The target, a Zn-ribbon domain-containing OB-fold protein from Gammaproteobacteria: MENSMETNYQEALEKGWAAPVAKDTFTFGEDGKPHFVASKCTHCGTAVFPAVLRCPNCFKADMTHTPLATGGELKSFTVVRQGSPDWKGDVPYIIAQVTTDDGVKILTQLLGCAPEQAEIGMRVETDVRPLFNDAEDRQVLGPVFIPA

The starting design, a 94-residue minibinder: GRKYRVRIRFISTNGYLKDFIYEIVKYPIDEGFVRMVVTSVKKEGNKVYVDVDAEVDHDDEEIALEVLNDMVELFLEHLVFMGLKDVTKRIELQ

Folding the sequences together gives this model.
């Protein structure tokens, strides 16, 4: 508990001590909580993650970035027990399909539970975690899900 | 609309390639535009090959293929995002 308060990923990103896994994939809200960032079509309302420039439903190039609800439901997952040769994170790890409470499908990691604890239908919430280190040995941060 | 069939081959040295691709096709980003199914998983030497058949439904062929290509590039970014780098792909219109 106290150790999580010592880790300020928002500050680390702002000061360049850490890097995001990809630009515009997450943001911190006014409450300090992380949110996945989707693109949402201003014409038909379709929202997708990661952000795209052209709507996959109506094909108009009129997308805006929108932060998503922090909560969601686990829809499927796979346990990866051996990473690629350059994988620096822990194994096993879980790749997970989550539908956010605002209905957007996200494929990313599920952390904070053992593989045998993951159950389809469980509640999850957004967090930001170090995923790996880059070539300059900086932490690369990405949005993930954890048990709610 | 008109239907276009595309074959996508993914190639990696990582044996978990198929598991990543299965998750991607199980819950596609947009269910109304494209339907995808894994049709083949092969190992040859140190490489794994996963073939996906995709069906795209749209009136304009050029736009449909452009959107599909953009979606495939997103899938490749997802693989890196989830720790599976060095995946190559080949796309063929059927």
């Amino acid at each position: 508990m106290e150790n999580s308060m010592e880790t300020n990923y928002q500050e680390a990103l702002e000061k360049g001590w850490a890097a995001p896994v990809a630009k515009d994939t997450f943001t911190f809200g006014e409450d300090g909580k992380p949110h996945f960032v989707a693109s949402k079509c201003t014409h038909c309302g379709t929202a997708v993650f990661p952000a795209v420039l052209r709507c996959p439903n109506c094909f108009k190039a009129d997308m805006t970035h929108t932060p998503l609800a922090t909560g969601g439901e686990l829809k499927s997952f796979t346990v990866v027990r051996q990473g690629s040769p350059d994988w620096k994170g822990d194994v096993p790890y879980i790749i997970a399909q989550v539908t956010t409470d605002d209905g957007v499908k996200i494929l990313t990691q599920l952390l904070g539970c053992a593989p045998e604890q993951a159950e389809i239908g469980m509640r999850v919430e957004t967090d930001v975690r170090p995923l790996f280190n880059d070539a300059e040995d900086r932490q690369v941060l990405g949005p993930v899900f954890i048990p709610a | 609309g008109r239907k276009y069939r595309v074959r996508i081959r993914f190639i990696s040295t990582n044996g978990y390639l198929k598991d990543f691709i299965y998750e991607i096709v199980k819950y596609p980003i947009d269910e109304g535009f494209v339907r995808m199914v894994v049709t083949s998983v092969k190992k040859e030497g140190n490489k794994v090959y996963v073939d996906v058949d995709a069906e795209v439904d749209h009136d304009d062929e050029e736009i449909a293929l452009e959107v599909l290509n953009d979606m495939v590039e997103l899938f490749l970014e997802h693989l890196v995002f989830m720790g599976l780098k060095d995946v190559t792909k080949r796309i063929e219109l059927q």

The binder began with two helices against the target. Its first helix lay along the strands bearing Thr78, Val80, Ile95 and Leu107. Its second reached from target Val21 and Leu107 across Pro50 and Val52 to the loop around Phe59. All structures and binding effects here are model predictions, and experiments might show something different.

The first variant put methionine in place of binder Asn14 and left predicted affinity essentially unchanged. Both side chains rested against target Ser84 from a binder loop, so the greasier one apparently found nothing extra to bury. The starting design remained the parent.

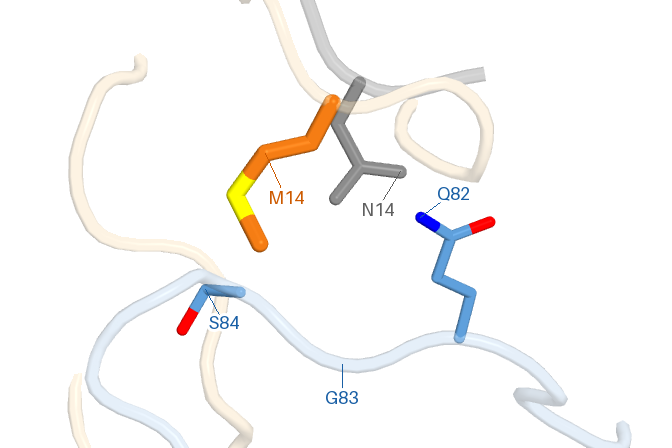
Methionine in place of Asn14 near target Gln82, Gly83 and Ser84, with the old side chain gray, the new one orange and the target's residues blue. Only one of the repeated predictions is pictured each time, with dashes for its possible hydrogen bonds; the text counts only contacts that most of the models share.

Tyrosine in place of binder Lys26 was predicted to impair binding severely, and the swap was dropped. This first-helix lysine had only grazed target Ser76, yet the variant could not be placed on the target with any confidence. So faint a contact does not explain a loss that large.

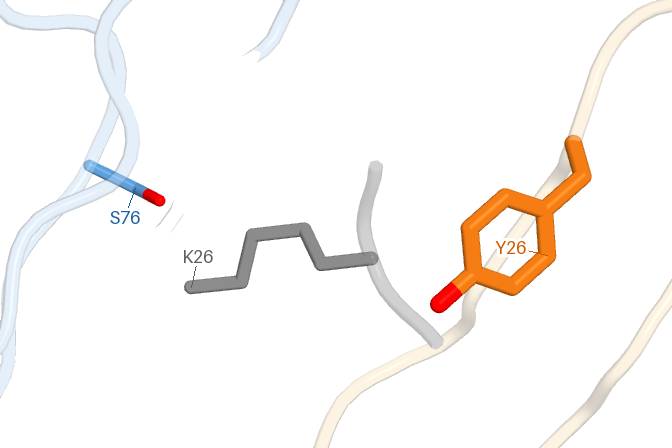
Tyrosine in place of Lys26 beside target Ser76, with the variant overlaid on the parent's pose.

With isoleucine in place of Glu77, in the binder's second helix, the modelled interface improved. The glutamate had no consistent partner, whereas isoleucine sat against target Pro50. A hydrocarbon side chain probably suited the nonpolar proline ring better than a carboxylate did. Binder Tyr27 also gained a hydrogen bond to the backbone of target Phe49, though binder Glu23 lost its bonds to Ser76 and Thr78. This variant became the parent.

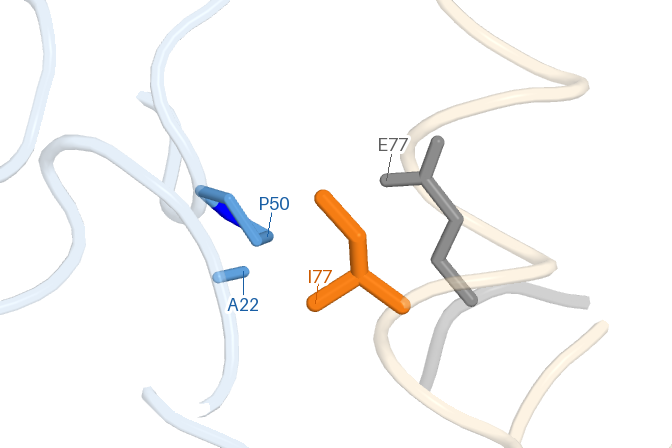
Isoleucine in place of Glu77, with target Ala22 and Pro50.

Glutamate in place of binder Asp70 was expected to reduce affinity. The aspartate, also in the second helix, touched target Val52 and hydrogen-bonded to the backbone of Leu53 and Arg54. Glutamate kept all of this and added contact with Leu53, so the contacts offer no clear reason for the decline. Asp70 stayed.

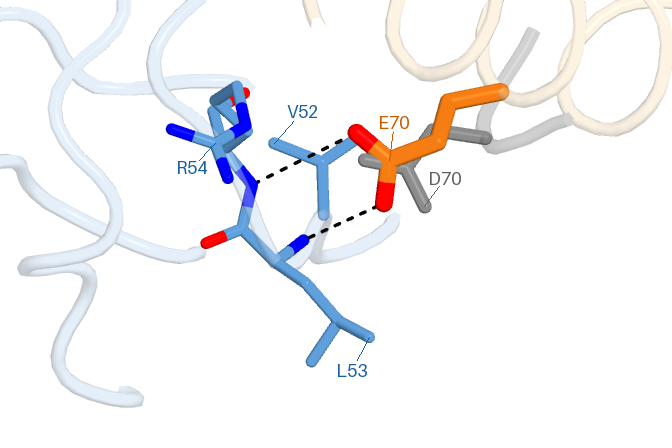
Glutamate in place of Asp70, with target Val52, Leu53 and Arg54.

Pairing aspartate in place of binder Val67 with glutamate in place of Asp70 was predicted to destabilize the complex greatly. Val67 had nestled against target Arg54 and Phe59, and the variant had no reliable binding pose. Since Glu70 alone had cost less, the further damage probably came from putting a charge where valine had covered an aromatic ring. Neither swap was kept.

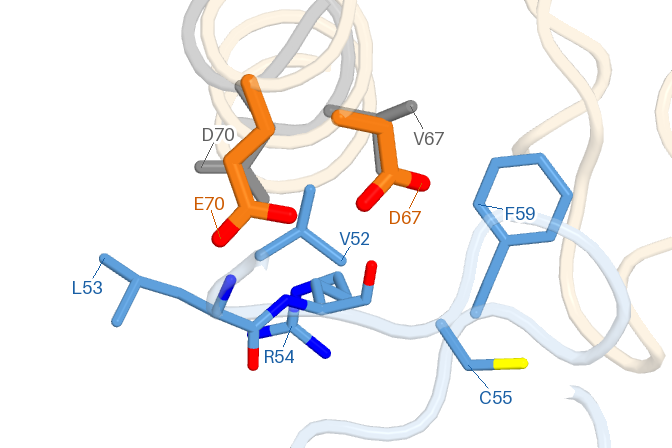
Aspartate in place of Val67 and glutamate in place of Asp70, overlaid on the parent's pose near target Val52, Leu53, Arg54, Cys55 and Phe59.

Phenylalanine in place of binder Tyr16 made no real difference to predicted binding. The first-helix tyrosine had hydrogen-bonded to target Gln82 and touched Gln82 and Gly83. Lacking the hydroxyl, the ring leaned on target Val80 instead, perhaps an even trade. The parent stood.

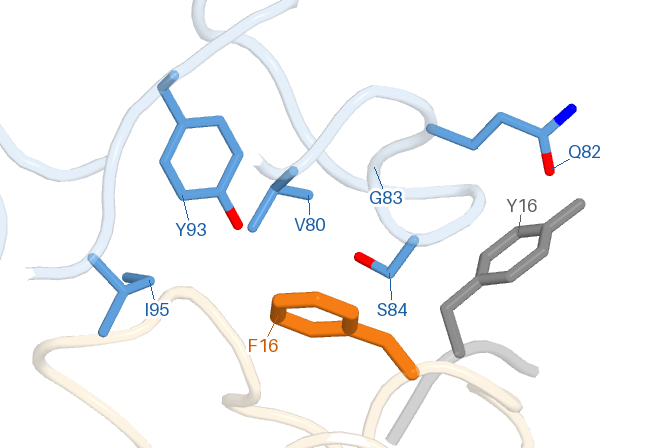
Phenylalanine in place of Tyr16, with target residues including Val80, Gln82 and Gly83.

Isoleucine in place of the same Tyr16 also left expected affinity about level. It made only glancing contact with target Gln82 and Tyr93, which suggests that neither the ring nor its hydrogen bond was essential here. The tyrosine was retained.

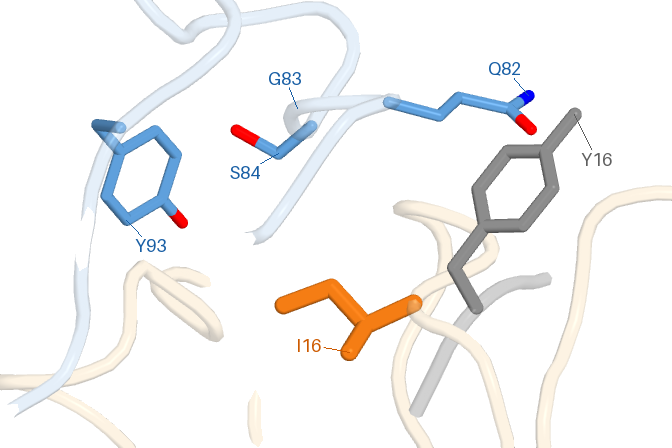
Isoleucine in place of Tyr16, with target Gln82, Gly83, Ser84 and Tyr93.

Arginine in place of the binder's Val80 was expected to enhance affinity. From the second helix, the short valine had scarcely reached target Val21 and Phe132. Arginine hydrogen-bonded to the Val21 backbone and lay against Phe132, so its length and polar tip seem to have bridged a gap. Binder Glu23 also recovered its bond to target Thr78. The swap was carried forward.

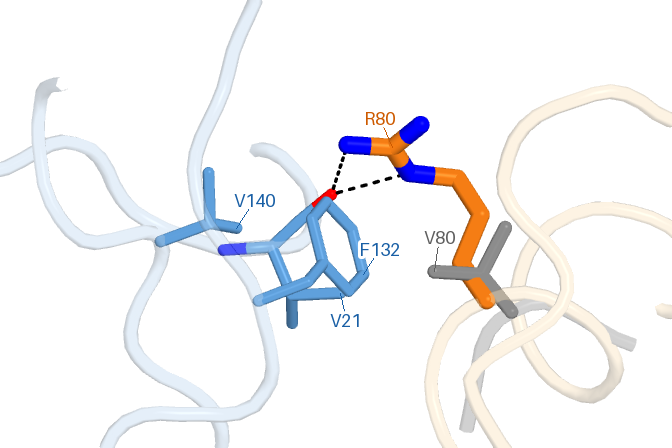
Arginine in place of binder Val80, with target Val21, Phe132 and Val140.

A variant with glutamine in place of binder Asp70 and lysine in place of Met82 was predicted to bind about as well as the parent, and was not adopted. Glutamine preserved the backbone bonds to target Leu53 and Arg54. Lysine kept methionine's contact with target Ile95 but lost Leu107. The effects may have offset each other, and because glutamine is as long as glutamate, length alone is a doubtful explanation for the earlier Glu70 result.

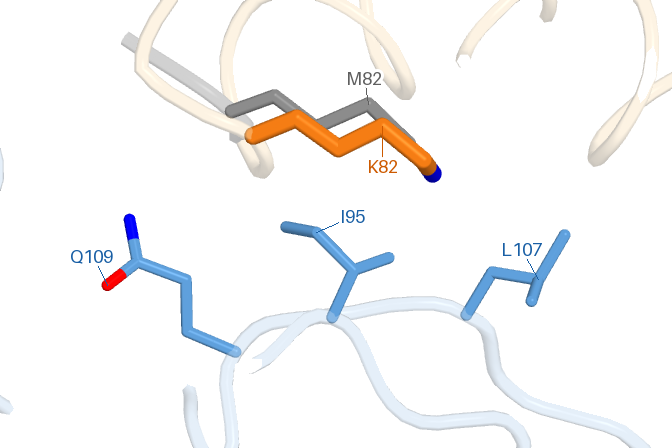
Lysine in place of Met82, with target Ile95, Leu107 and Gln109.

Predicted affinity hardly moved with phenylalanine in place of binder Lys85. This loop lysine had touched target Phe132 and hydrogen-bonded to the Asn133 backbone. The ring gave up that bond and settled among target Trp87, Leu131 and Phe132, apparently exchanging a polar interaction for packing of similar worth. Lys85 remained.

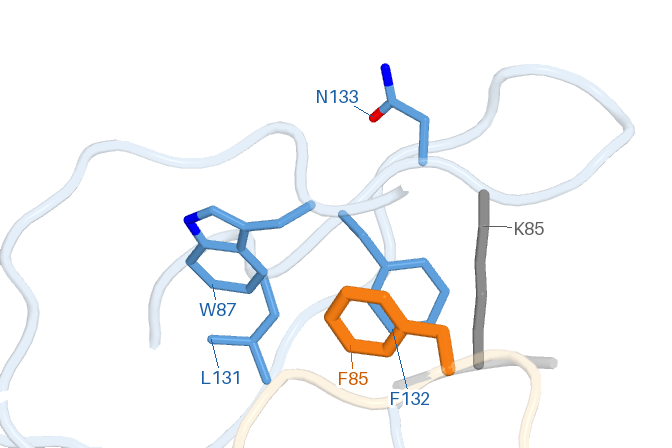
Phenylalanine in place of Lys85, with target Trp87, Leu131, Phe132 and Asn133.

The modelled interface deteriorated with glutamate in place of binder Leu74 and tyrosine in place of Ile77. Both positions still touched target Pro50, and tyrosine added Thr25 and Phe49 to isoleucine's contacts. A carboxylate against the proline may have been costly, or the larger ring may have crowded the patch, but the pair cannot separate these possibilities. Both were discarded.

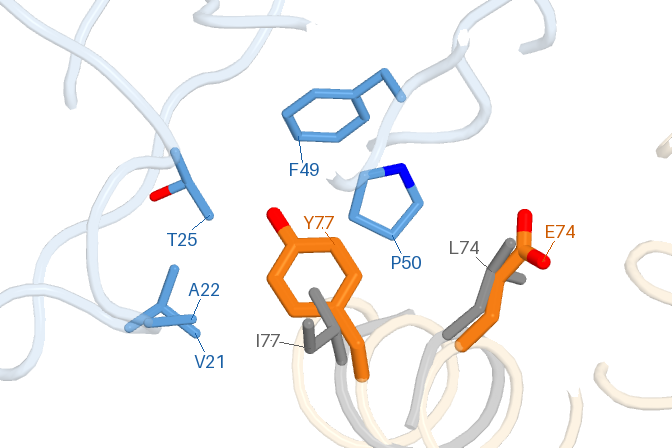
Glutamate in place of Leu74 and tyrosine in place of Ile77, with target Val21, Ala22, Thr25, Phe49 and Pro50.

Threonine in place of binder Ile29 was predicted to stabilize the complex. The first-helix isoleucine had only brushed target Val48 and Phe49, and threonine made no lasting contact, so the benefit was presumably indirect. Binder Phe33 now reached target Thr46 and Val48, and binder Val67 reached Pro56, while Tyr27 lost its contacts with target Gln97 and Ile106. The smaller residue may have let its neighbors settle differently. This became the new parent.

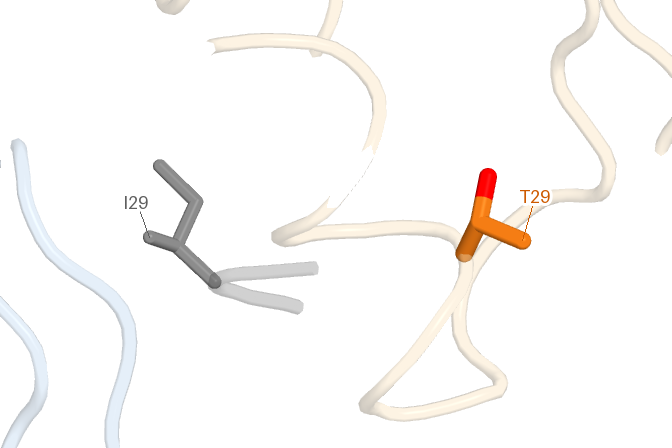
Threonine in place of Ile29, with the old binder overlaid on the new pose and no target residue near enough to draw.

Proline in place of binder Phe20 was expected to reduce affinity sharply. The phenylalanine had rested on target Val80, whereas proline had no stable partner, and the salt bridge from binder Glu31 to target Lys105 was lost too. Proline lacks a backbone amide hydrogen, so it probably distorted the first helix as well as removing an aromatic contact. Phe20 stayed.

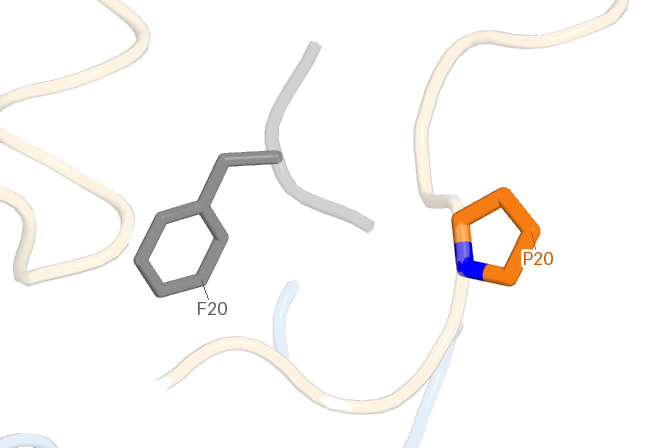
Proline in place of Phe20, with the old binder overlaid on the new pose and no target residue within drawing range.

Threonine in place of binder Lys85 left the modelled interface about as good as before. It still touched target Phe132 and formed a hydrogen bond to target Asp86 instead of the Asn133 backbone. Together with the phenylalanine variant, this suggested a permissive position. The parent was unchanged.

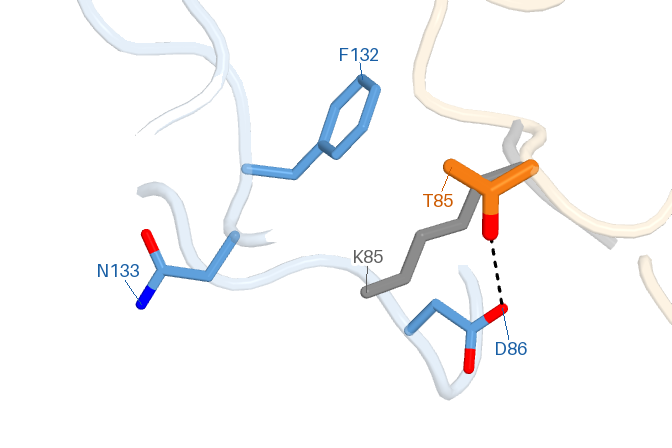
Threonine in place of Lys85, with target Asp86, Phe132 and Asn133.

Methionine in place of binder Phe81, together with phenylalanine in place of Met82, was predicted to improve binding. At 81, methionine kept target Val21, Phe49 and the backbone-mediated bond to Gln109, losing Thr25 and Pro143 but gaining Thr108. At 82, phenylalanine lost a backbone-mediated bond to target Tyr93 but extended the packing from Ile95 and Leu107 to Thr108 and Gln109. Binder His78 also gained a bond to the Leu107 backbone. Moving the ring along the second helix may have fitted these strands better, though neither swap can be credited alone. Both entered the parent.

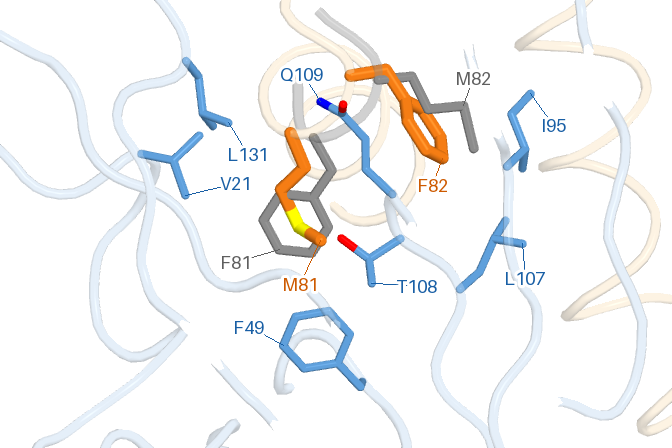
Methionine in place of Phe81 and phenylalanine in place of Met82, with target residues including Val21, Phe49, Ile95, Leu107, Thr108 and Gln109.

Leucine in place of both binder Tyr27 and Ile77 was predicted to destabilize the complex. Leu27 touched target Lys105 and Leu107 but could not make tyrosine's hydrogen bond to the Phe49 backbone. Leu77 kept target Pro50 and traded Ala22 for Val21 and Thr25. The missing bond is a plausible cause, although the altered shape at 77 could also have mattered. Neither was retained.

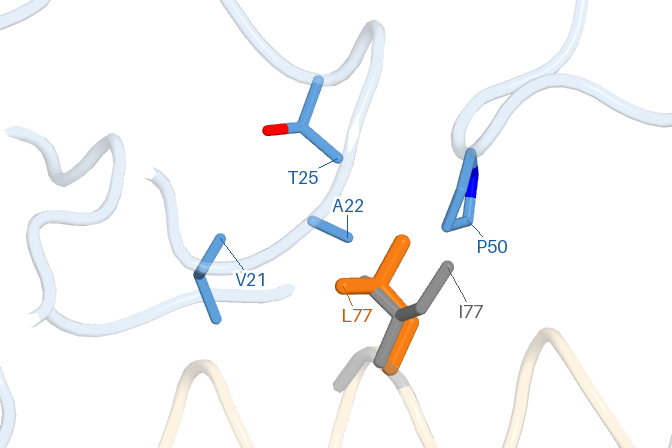
Leucine in place of Ile77, with target Val21, Ala22, Thr25 and Pro50.

With phenylalanine in place of binder Gly15 and threonine in place of Leu17, expected affinity was much the same. Glycine had just skimmed target Ser84, leucine had no regular contact, and neither replacement engaged the target. These positions near the start of the first helix seemed to contribute little, and the parent was kept.

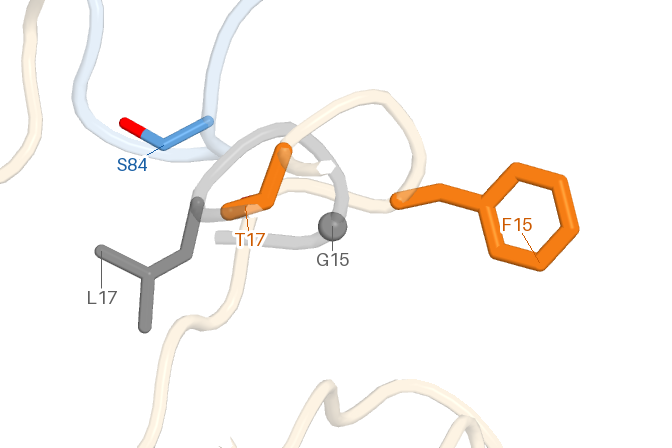
Phenylalanine in place of Gly15 and threonine in place of Leu17, near target Ser84.

The best design overall carried Thr29, Ile77, Arg80, Met81 and Phe82. It had a confidently modelled interface and was predicted to bind far better than the starting design.

Its sequence: GRKYRVRIRFISTNGYLKDFIYEIVKYPTDEGFVRMVVTSVKKEGNKVYVDVDAEVDHDDEEIALEVLNDMVELFLIHLRMFGLKDVTKRIELQ

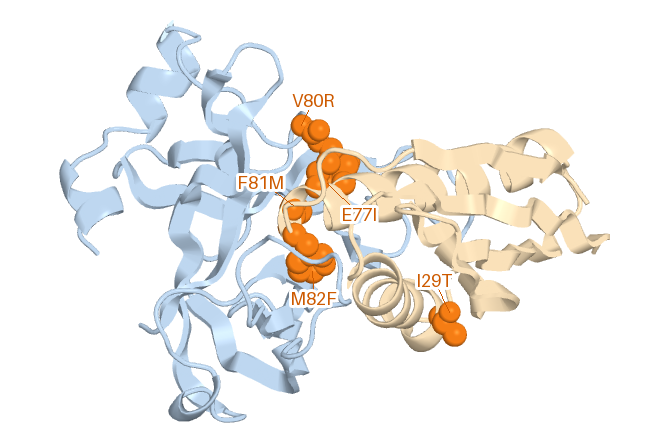
The whole final complex, with the target pale blue, the binder pale orange and the side chains that differ from the start as orange spheres.

For this target, the predictions favored nonpolar packing along the binder's second helix: valine at 67 against target Pro56 and Phe59, leucine at 74 and isoleucine at 77 over Pro50, and methionine at 81 paired with phenylalanine at 82 across Val21, Phe49, Ile95 and Leu107 to Gln109. They also favored polar groups that reach the target's backbone, namely binder Asp70 to Leu53 and Arg54, Arg80 to Val21, and probably Tyr27 to Phe49.

In the first helix, the preferred design kept Phe20 against target Tyr93 and Ile95 and had a small polar residue at 29. Binder Glu31 and Glu66 formed salt bridges with target Lys105 and Arg54, though neither was tested by a swap. Binder positions 14 to 17 and 85 tolerated the swaps tried, without predicted gain.

The predictions argued against proline at 20, tyrosine at 26, glutamate at 70 and probably aspartate at 67. They also disfavored Glu74 with Tyr77 and Leu27 with Leu77, each judged only as a pair. Touching more of the target did not by itself improve predicted binding.